# Side-chain substitutions in a minibinder against a DUF721 protein

The target is a DUF721 domain-containing protein from Bacteroidota.

Target sequence: MAKRNNLIKLGDAIDQLFKQEKLDVKISQFTVKNGWKDIVGEVIAKSTTEIFFNDKTIFVALNSAALKHELSFRKEEIVTSVNKFCGYKLIEHIVIK

Starting binder, 93 residues: SMNLDEVIYSILLSVKRAYALVDVDAREAKKRIEKLIKKAEDNYEKFLNGEIPFAYIPFFSARDARAFFKKLLEFLPKLLKEAEAEVEEEENQ

In silico complex, binder last:
């Protein structure tokens, strides 16, 4: 009982650290950037030159016109994969540059 | 190399994951927390020496980052103690 109460108190302290406005969103965006290869596969990840977020839209820049074209047909799939990777609806849209 | 915000995000994610393991896999949690303490100490030293760049648009000010590291280094030993207690409880069952 006392041990689990102490663990709960520590859990509350962690939640307080995450309560800062939009911190959980920033951590999730960071997680997506670092996990991009696991989301889209190595070929697309190697062609990806930039990833950034604005609101609920992820922007990805690719250095291959062929891969841009391929990815443009998979937008809904990628949005779903990103949100699954995060465990909640982080994004609604993807823009391919 | 990671900027200051990214360093803090990485540490917070690791803390959350380690905390979630304490009552599931206490031995792994203990191992991760021990590594986190060393990582936190190393990054705090680098931060104080000006060795971690700021993001172009920072989320954390230098003042907030310093407060974060101080709280983190106070918190992690307490979490380690709880993980150690959980390891001992599991060994006695």
């Amino acid at each position: 009982m006392a041990k689990r109460n102490n663990l709960i108190k520590l859990g509350d302290a962690i939640d307080q650290l995450f309560k800062q406005e939009k911190l959980d969103v920033k951590i999730s965006q960071f997680t997506v950037k670092n996990g991009w290869k696991d989301i889209v596969g190595e070929v697309i990840a190697k062609s990806t030159t930039e990833i950034f977020f604005n609101d609920k839209t992820i922007f990805v820049a690719l250095n291959s016109a062929a891969l841009k074209h391929e990815l443009s047909f998979r937008k809904e799939e990628i949005v779903t994969s990103v949100n699954k990777f995060c465990g909640y609806k982080l994004i609604e849209h993807i823009v391919i540059k | 190399s990671m900027n200051l915000d990214e360093v803090i995000y990485s540490i917070l994610l690791s803390v959350k994951r380690a905390y979630a393991l304490v009552d599931v896999d206490a031995r792994e949690a203990k191992k991760r927390i021990e590594k986190l303490i060393k990582k936190a100490e190393d990054n705090y030293e680098k931060f104080l020496n000006g060795e971690i760049p700021f993001a172009y648009i920072p989320f954390f000010s230098a003042r907030d980052a310093r407060a974060f590291f101080k709280k983190l280094l106070e918190f992690l030993p307490k979490l380690l103690k709880e993980a150690e207690a959980e390891v001992e409880e599991e060994e006695n069952q």

The site is largely helical. Target Leu7, Leu10, Ile14, Leu17, Phe18, Leu23, Ile27 and Phe30 form a long hydrophobic surface, which the binder meets with its first and third helices and nearby loops. All structures and binding outcomes here are computational estimates, not measurements.

## Phe59Ala and Phe75Glu

What happens when two binder phenylalanines become alanine and glutamate? The pair is predicted to be very harmful. Phe59 originally touches target Leu23 and Lys26, and Phe75 covers target Leu10, Ala13 and Ile14. The variant cannot be placed reliably, and either loss of hydrophobic surface could be responsible.

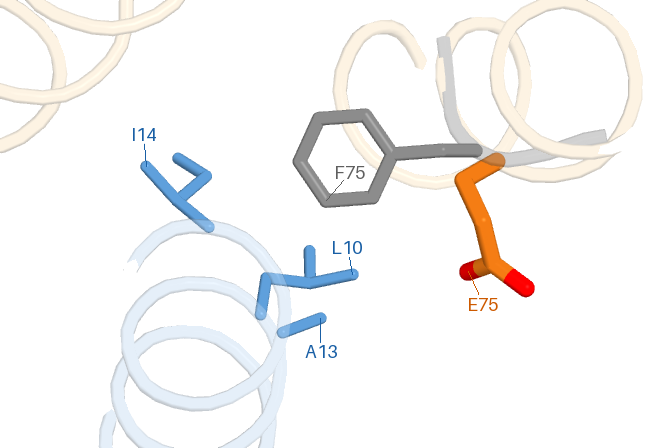
Phe75Glu overlaid on the earlier pose, with the old side chain gray, the new one orange, and target Leu10, Ala13 and Ile14 blue. Here and below, any dashes link polar atoms that lie close in one sampled model; the text goes by what most predictions agree on, which may be fewer bonds.

## Tyr9Ile and Phe59Met

Can isoleucine and methionine replace these aromatics? Together they are computed to be unfavorable. Tyr9, on the binder's first helix, spans target Leu23, Lys26, Ile27 and Phe30. Both replacements are hydrophobic, so shape may matter, but the new pose is uncertain.

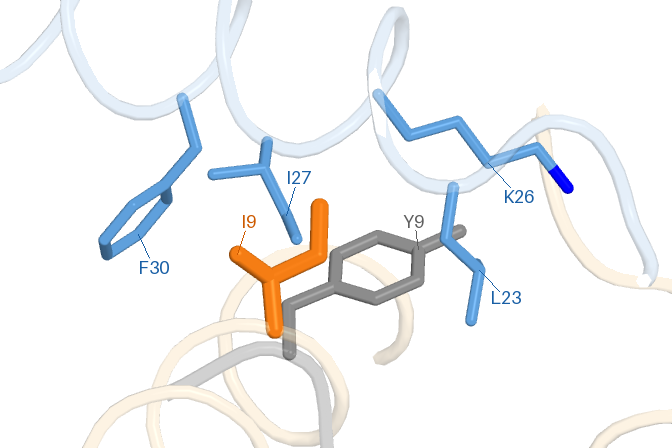
Tyr9Ile beside target Leu23, Lys26, Ile27 and Phe30.

## Phe59Ile

How does isoleucine alone fare at this loop position? It is expected to reduce affinity. A branched chain may fit target Leu23 and Lys26 less well than the flat ring, though there is no dependable model to check.

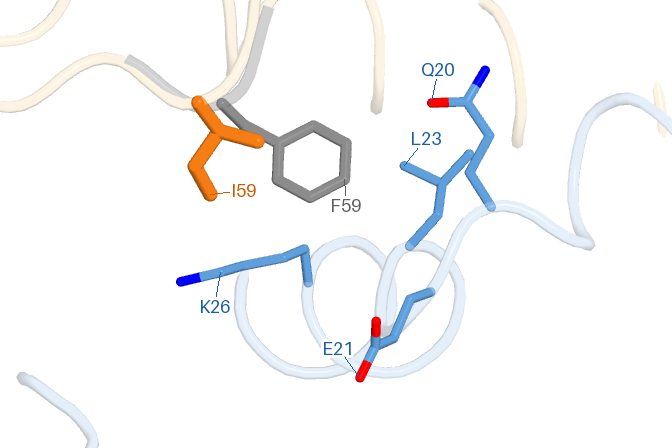
Phe59Ile overlaid on the earlier pose, near target Leu23 and Lys26.

## Glu82Val

What does valine do in place of this third-helix glutamate? The variant is expected to be a weaker binder. Glu82 hydrogen-bonds to target Asn6 and touches target Leu10. Valine's side chain cannot make that bond, and its own contacts remain unresolved in this background.

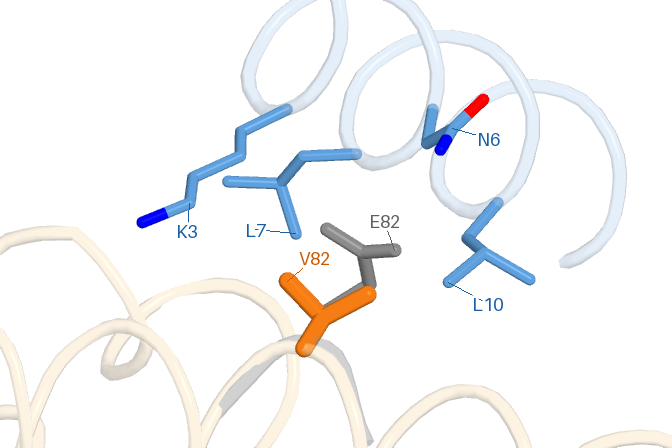
Glu82Val overlaid on the earlier pose, near target Asn6, Leu7 and Leu10.

## Phe59Val

Does valine suit the binder's loop? It is computed to be strongly unfavorable, with no trustworthy pose. Being smaller than isoleucine, it may replace even less of the ring's contact with target Leu23 and Lys26.

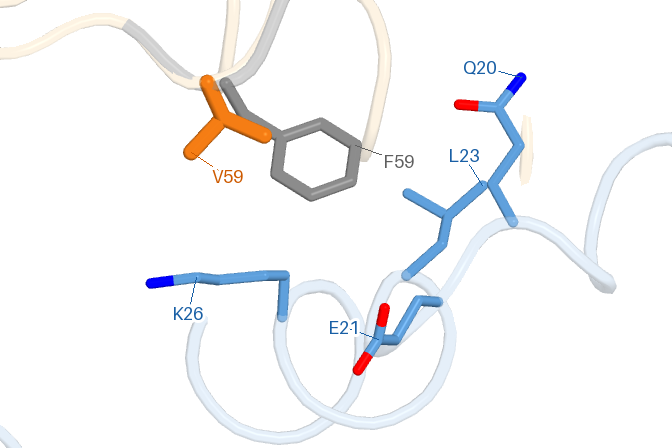
Phe59Val overlaid on the earlier pose, near target Leu23 and Lys26.

## Leu12Tyr and Phe59Ile

What if Phe59Ile comes with a first-helix tyrosine? The pair is expected to enhance affinity greatly, and replaces the start as the best design so far.

The binder shifts. Leu12 touched target Leu17, Phe18, Leu23 and Ile27, whereas Tyr12 keeps to Phe18 and Ile27. Binder Ile59 makes a backbone hydrogen bond to target Lys26 and reaches Gln29 and Phe30. Binder Tyr9 leaves target Leu23 and Lys26 and hydrogen-bonds to Thr31, while binder Asp5 replaces Met2 against target Phe30.

Since Phe59Ile alone is predicted to be harmful, Tyr12 appears to enable this arrangement. Whether it needs Ile59 is untested.

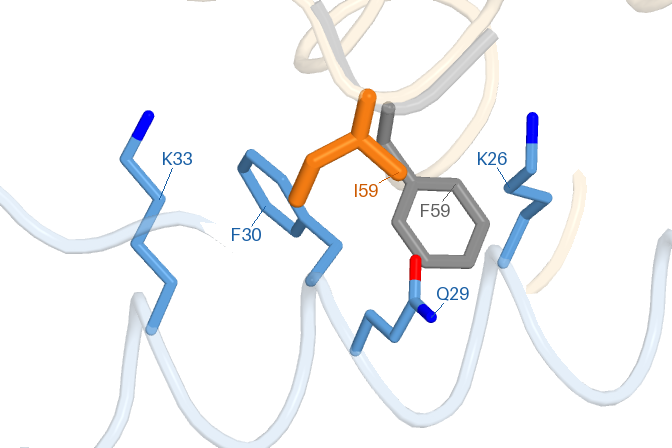
Phe59Ile near target Lys26, Gln29, Phe30 and Lys33, with the old binder overlaid on the new pose.

## Tyr19Arg

Can arginine stand in for this first-helix tyrosine? It is predicted to be harmless, but is not kept. Packing on target Leu7 and a hydrogen bond to its backbone give way to a salt bridge with target Asp15, apparently an even trade.

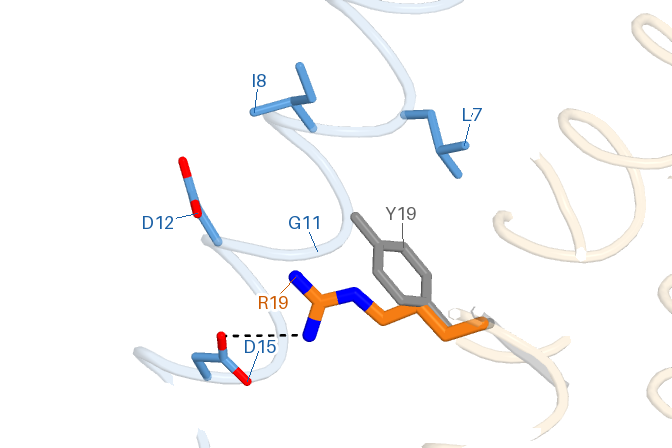
Tyr19Arg near target Leu7, Gly11 and Asp15.

## Tyr12Lys

How does lysine fare at position 12? The variant is expected to be a much weaker binder and has no reliable pose. Target Phe18 and Ile27 offer a good surface for tyrosine's ring, but probably little to compensate a partly buried charge.

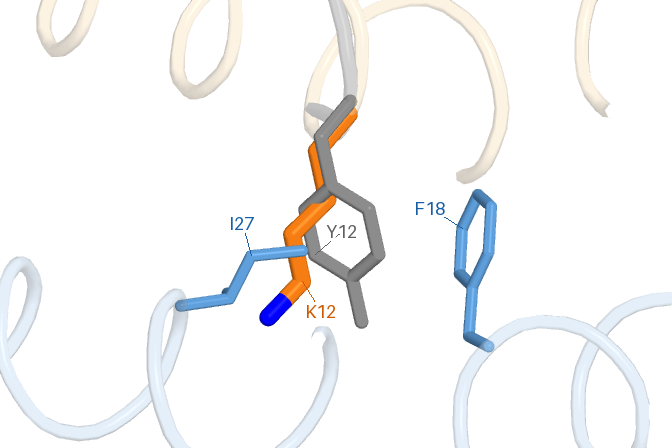
Tyr12Lys overlaid on the earlier pose, beside target Phe18 and Ile27.

## Phe60Met and Asp64Ser

What follows from methionine in the loop and serine in the third helix? The combination is predicted to be very harmful. Phe60 rests on target Leu23, Lys26 and Ile27, and Asp64 forms a salt bridge with that lysine. Losing the ring, the charge or both could matter, as the new contacts are uncertain.

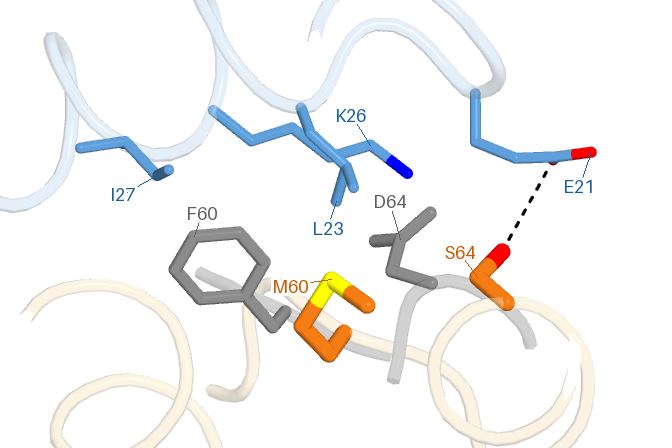
Phe60Met and Asp64Ser near target Leu23, Lys26 and Ile27.

## Glu82Val alongside Tyr12 and Ile59

How does Glu82Val behave in the shifted binder? Here it is predicted to be helpful, and joins the best design so far. It gives up the hydrogen bond to target Asn6 and lies against target Leu7 and Leu10. The shift may put these leucines within valine's reach, which would explain why the same substitution has opposite outcomes.

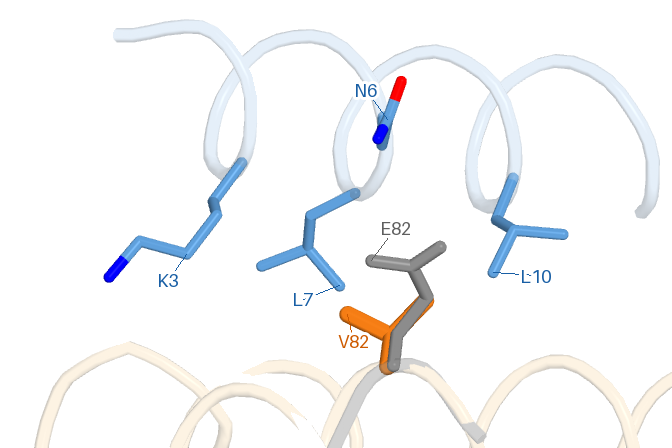
Glu82Val near target Asn6, Leu7 and Leu10.

## Tyr9Asp and Tyr12His

Can aspartate and histidine replace these tyrosines? The pair is computed to be highly unfavorable. His12 still meets target Phe18 and Ile27, but Asp9 retains only target Phe30, losing Ile27 and the Thr31 hydrogen bond. This points toward position 9 without isolating it.

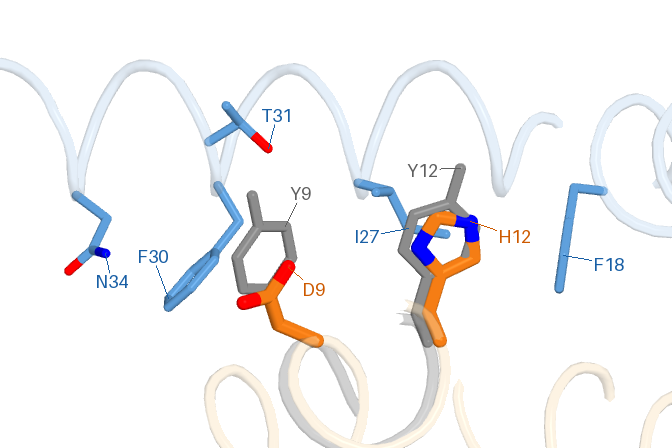
Tyr9Asp and Tyr12His near target Phe18, Ile27, Phe30 and Thr31.

## Glu86Phe

What does a ring do near the third helix's end? Its computed effect is neutral, so Glu86 stays. A salt bridge with target Lys3 becomes packing against Lys3 and Arg4, perhaps of similar worth.

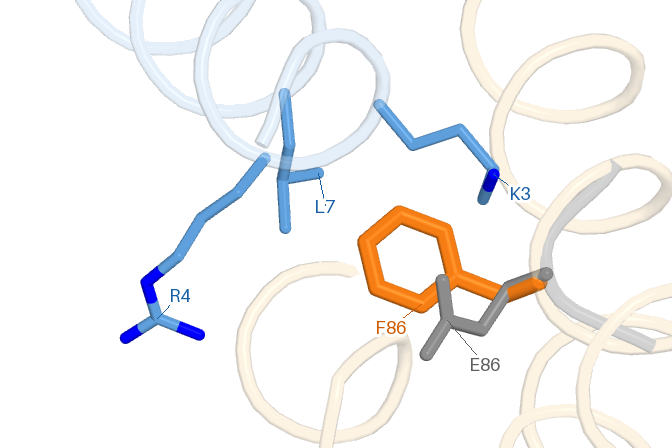
Glu86Phe near target Lys3, Arg4 and Leu7.

## Val22Tyr

Does extra bulk matter at the first helix's end? Tyrosine is expected to leave affinity about unchanged, and is not adopted. It keeps target Leu7 and adds Leu10, but losses elsewhere, including binder Asp23's salt bridge with target Arg4, may offset that gain.

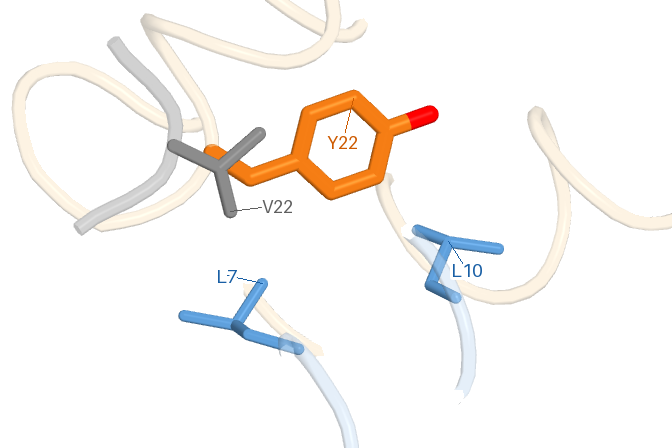
Val22Tyr beside target Leu7 and Leu10.

## Lys71Ile

What if this third-helix lysine becomes isoleucine? The substitution is computed to be favorable and is carried forward. Lys71 touches target Leu17 and forms a salt bridge with Glu21, while Ile71 sits among target Ile14, Leu17 and Phe18. Covering that hydrophobic patch probably outweighs the lost charge pair. Binder Leu79 also gains contact with target Leu10.

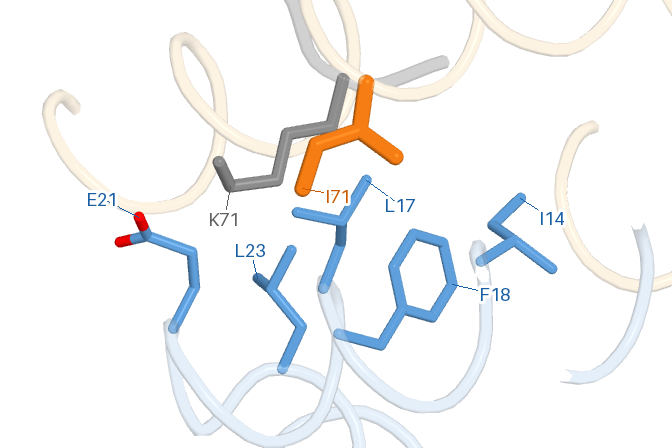
Lys71Ile near target Ile14, Leu17, Phe18 and Glu21.

## Asp5Asn

Does removing this first-helix charge matter? Asparagine is expected to reduce affinity. Both side chains touch target Phe30, so the local contacts offer no explanation, although binder Ile59 loses touch with target Lys33.

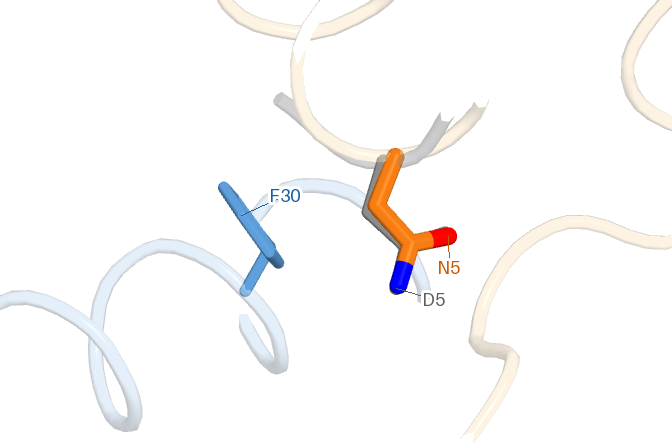
Asp5Asn beside target Phe30.

## Glu6Lys and Tyr12His

What happens when His12 accompanies a charge reversal? The pair is predicted to be harmless, and is not kept. Binder position 6 only grazes target Phe30 either way, and histidine preserves the contacts with target Phe18 and Ile27. This further implicates Tyr9Asp in the earlier pairing, though the backgrounds differ.

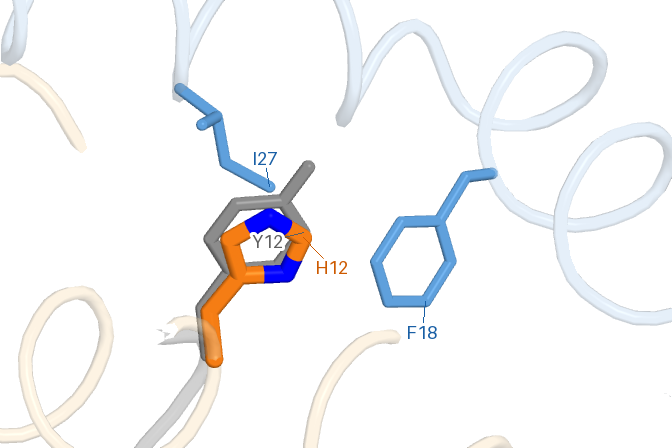
Tyr12His beside target Phe18 and Ile27.

## Val82Tyr

How does tyrosine compare with valine at position 82? Predicted affinity is about the same, so valine remains. The ring keeps target Leu7 and reaches Lys3, a flexible residue that may offer little extra packing.

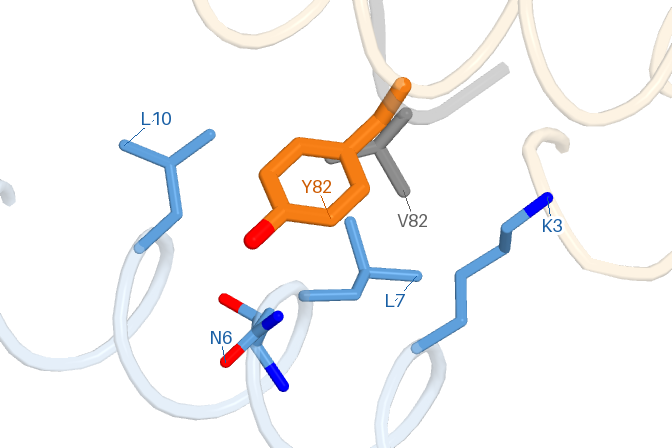
Val82Tyr near target Lys3 and Leu7.

## Ala67Leu

What comes of enlarging this third-helix alanine? Leucine is computed to be neutral and is not retained. It touches target Glu21 just as alanine does, finding no hydrophobic partner, while binder Phe60 loses contact with target Leu23.

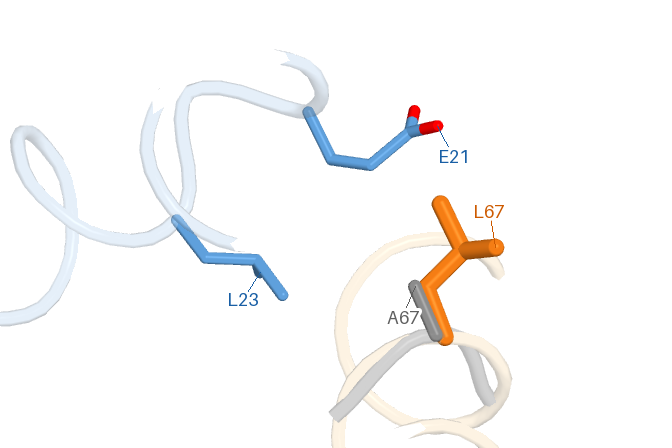
Ala67Leu near target Glu21 and Leu23.

## Val22Ile and Ile71Phe

How do two larger hydrophobic side chains fare? The variant is expected to be a far weaker binder. Ile22 keeps target Leu7, while Phe71 trades target Phe18 for Ala13. Binder Asp23 and Ile59 also lose packing on target Leu7 and Lys33, respectively. Since position 22 tolerated tyrosine, a poorly fitting Phe71 is the likelier cause, though it is not tested alone.

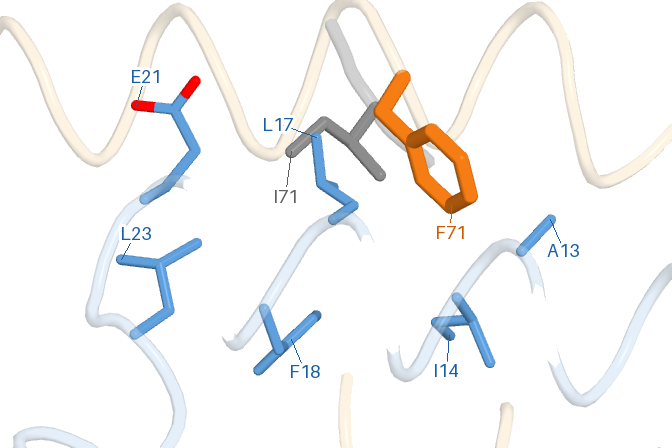
Ile71Phe near target Ala13, Ile14, Leu17 and Phe18.

## The design with Leu12Tyr, Phe59Ile, Lys71Ile and Glu82Val

The best design overall carries these four substitutions. It has a confidently modelled interface and is expected to be a much stronger binder than the start.

Final sequence: SMNLDEVIYSIYLSVKRAYALVDVDAREAKKRIEKLIKKAEDNYEKFLNGEIPFAYIPIFSARDARAFFKILLEFLPKLLKVAEAEVEEEENQ

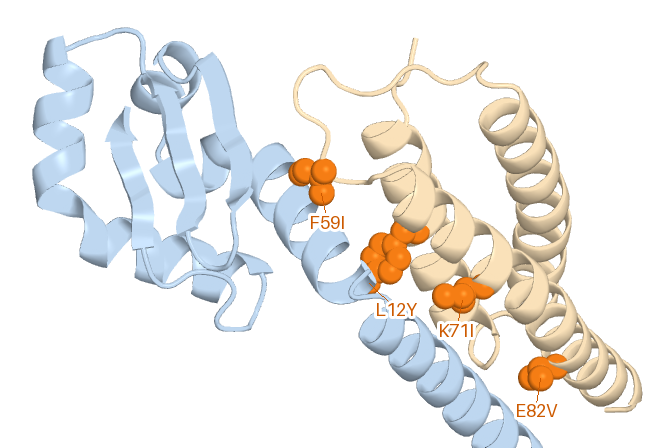
The final complex, with the target pale blue, the binder pale orange and the side chains that differ from the start as orange spheres.

The predictions favor a binder that covers the target's hydrophobic surface with well-fitting side chains. Around target Phe18, Ile27 and Phe30, that means binder Tyr9 with its hydrogen bond to target Thr31, a ring at position 12 (tyrosine, or apparently histidine), and Asp5. Around target Lys26, they favor keeping binder Phe60 and Asp64 together, with Ile59 provided that the ring at 12 is present. On the third helix, they favor Ile71 against target Ile14, Leu17 and Phe18 and, in the shifted pose, valine or tyrosine at 82 against target Leu7. Binder Phe75 stays between them, on target Leu10 and Ile14.

Binder positions 19, 22, 67 and 86 accept the single substitutions tried, with no predicted gain. The predictions argue against lysine at 12, asparagine at 5 and shrinking Phe59 on its own. Less certainly, because the evidence comes from paired substitutions, they also disfavor acidic residues at 9 or 75 and phenylalanine at 71.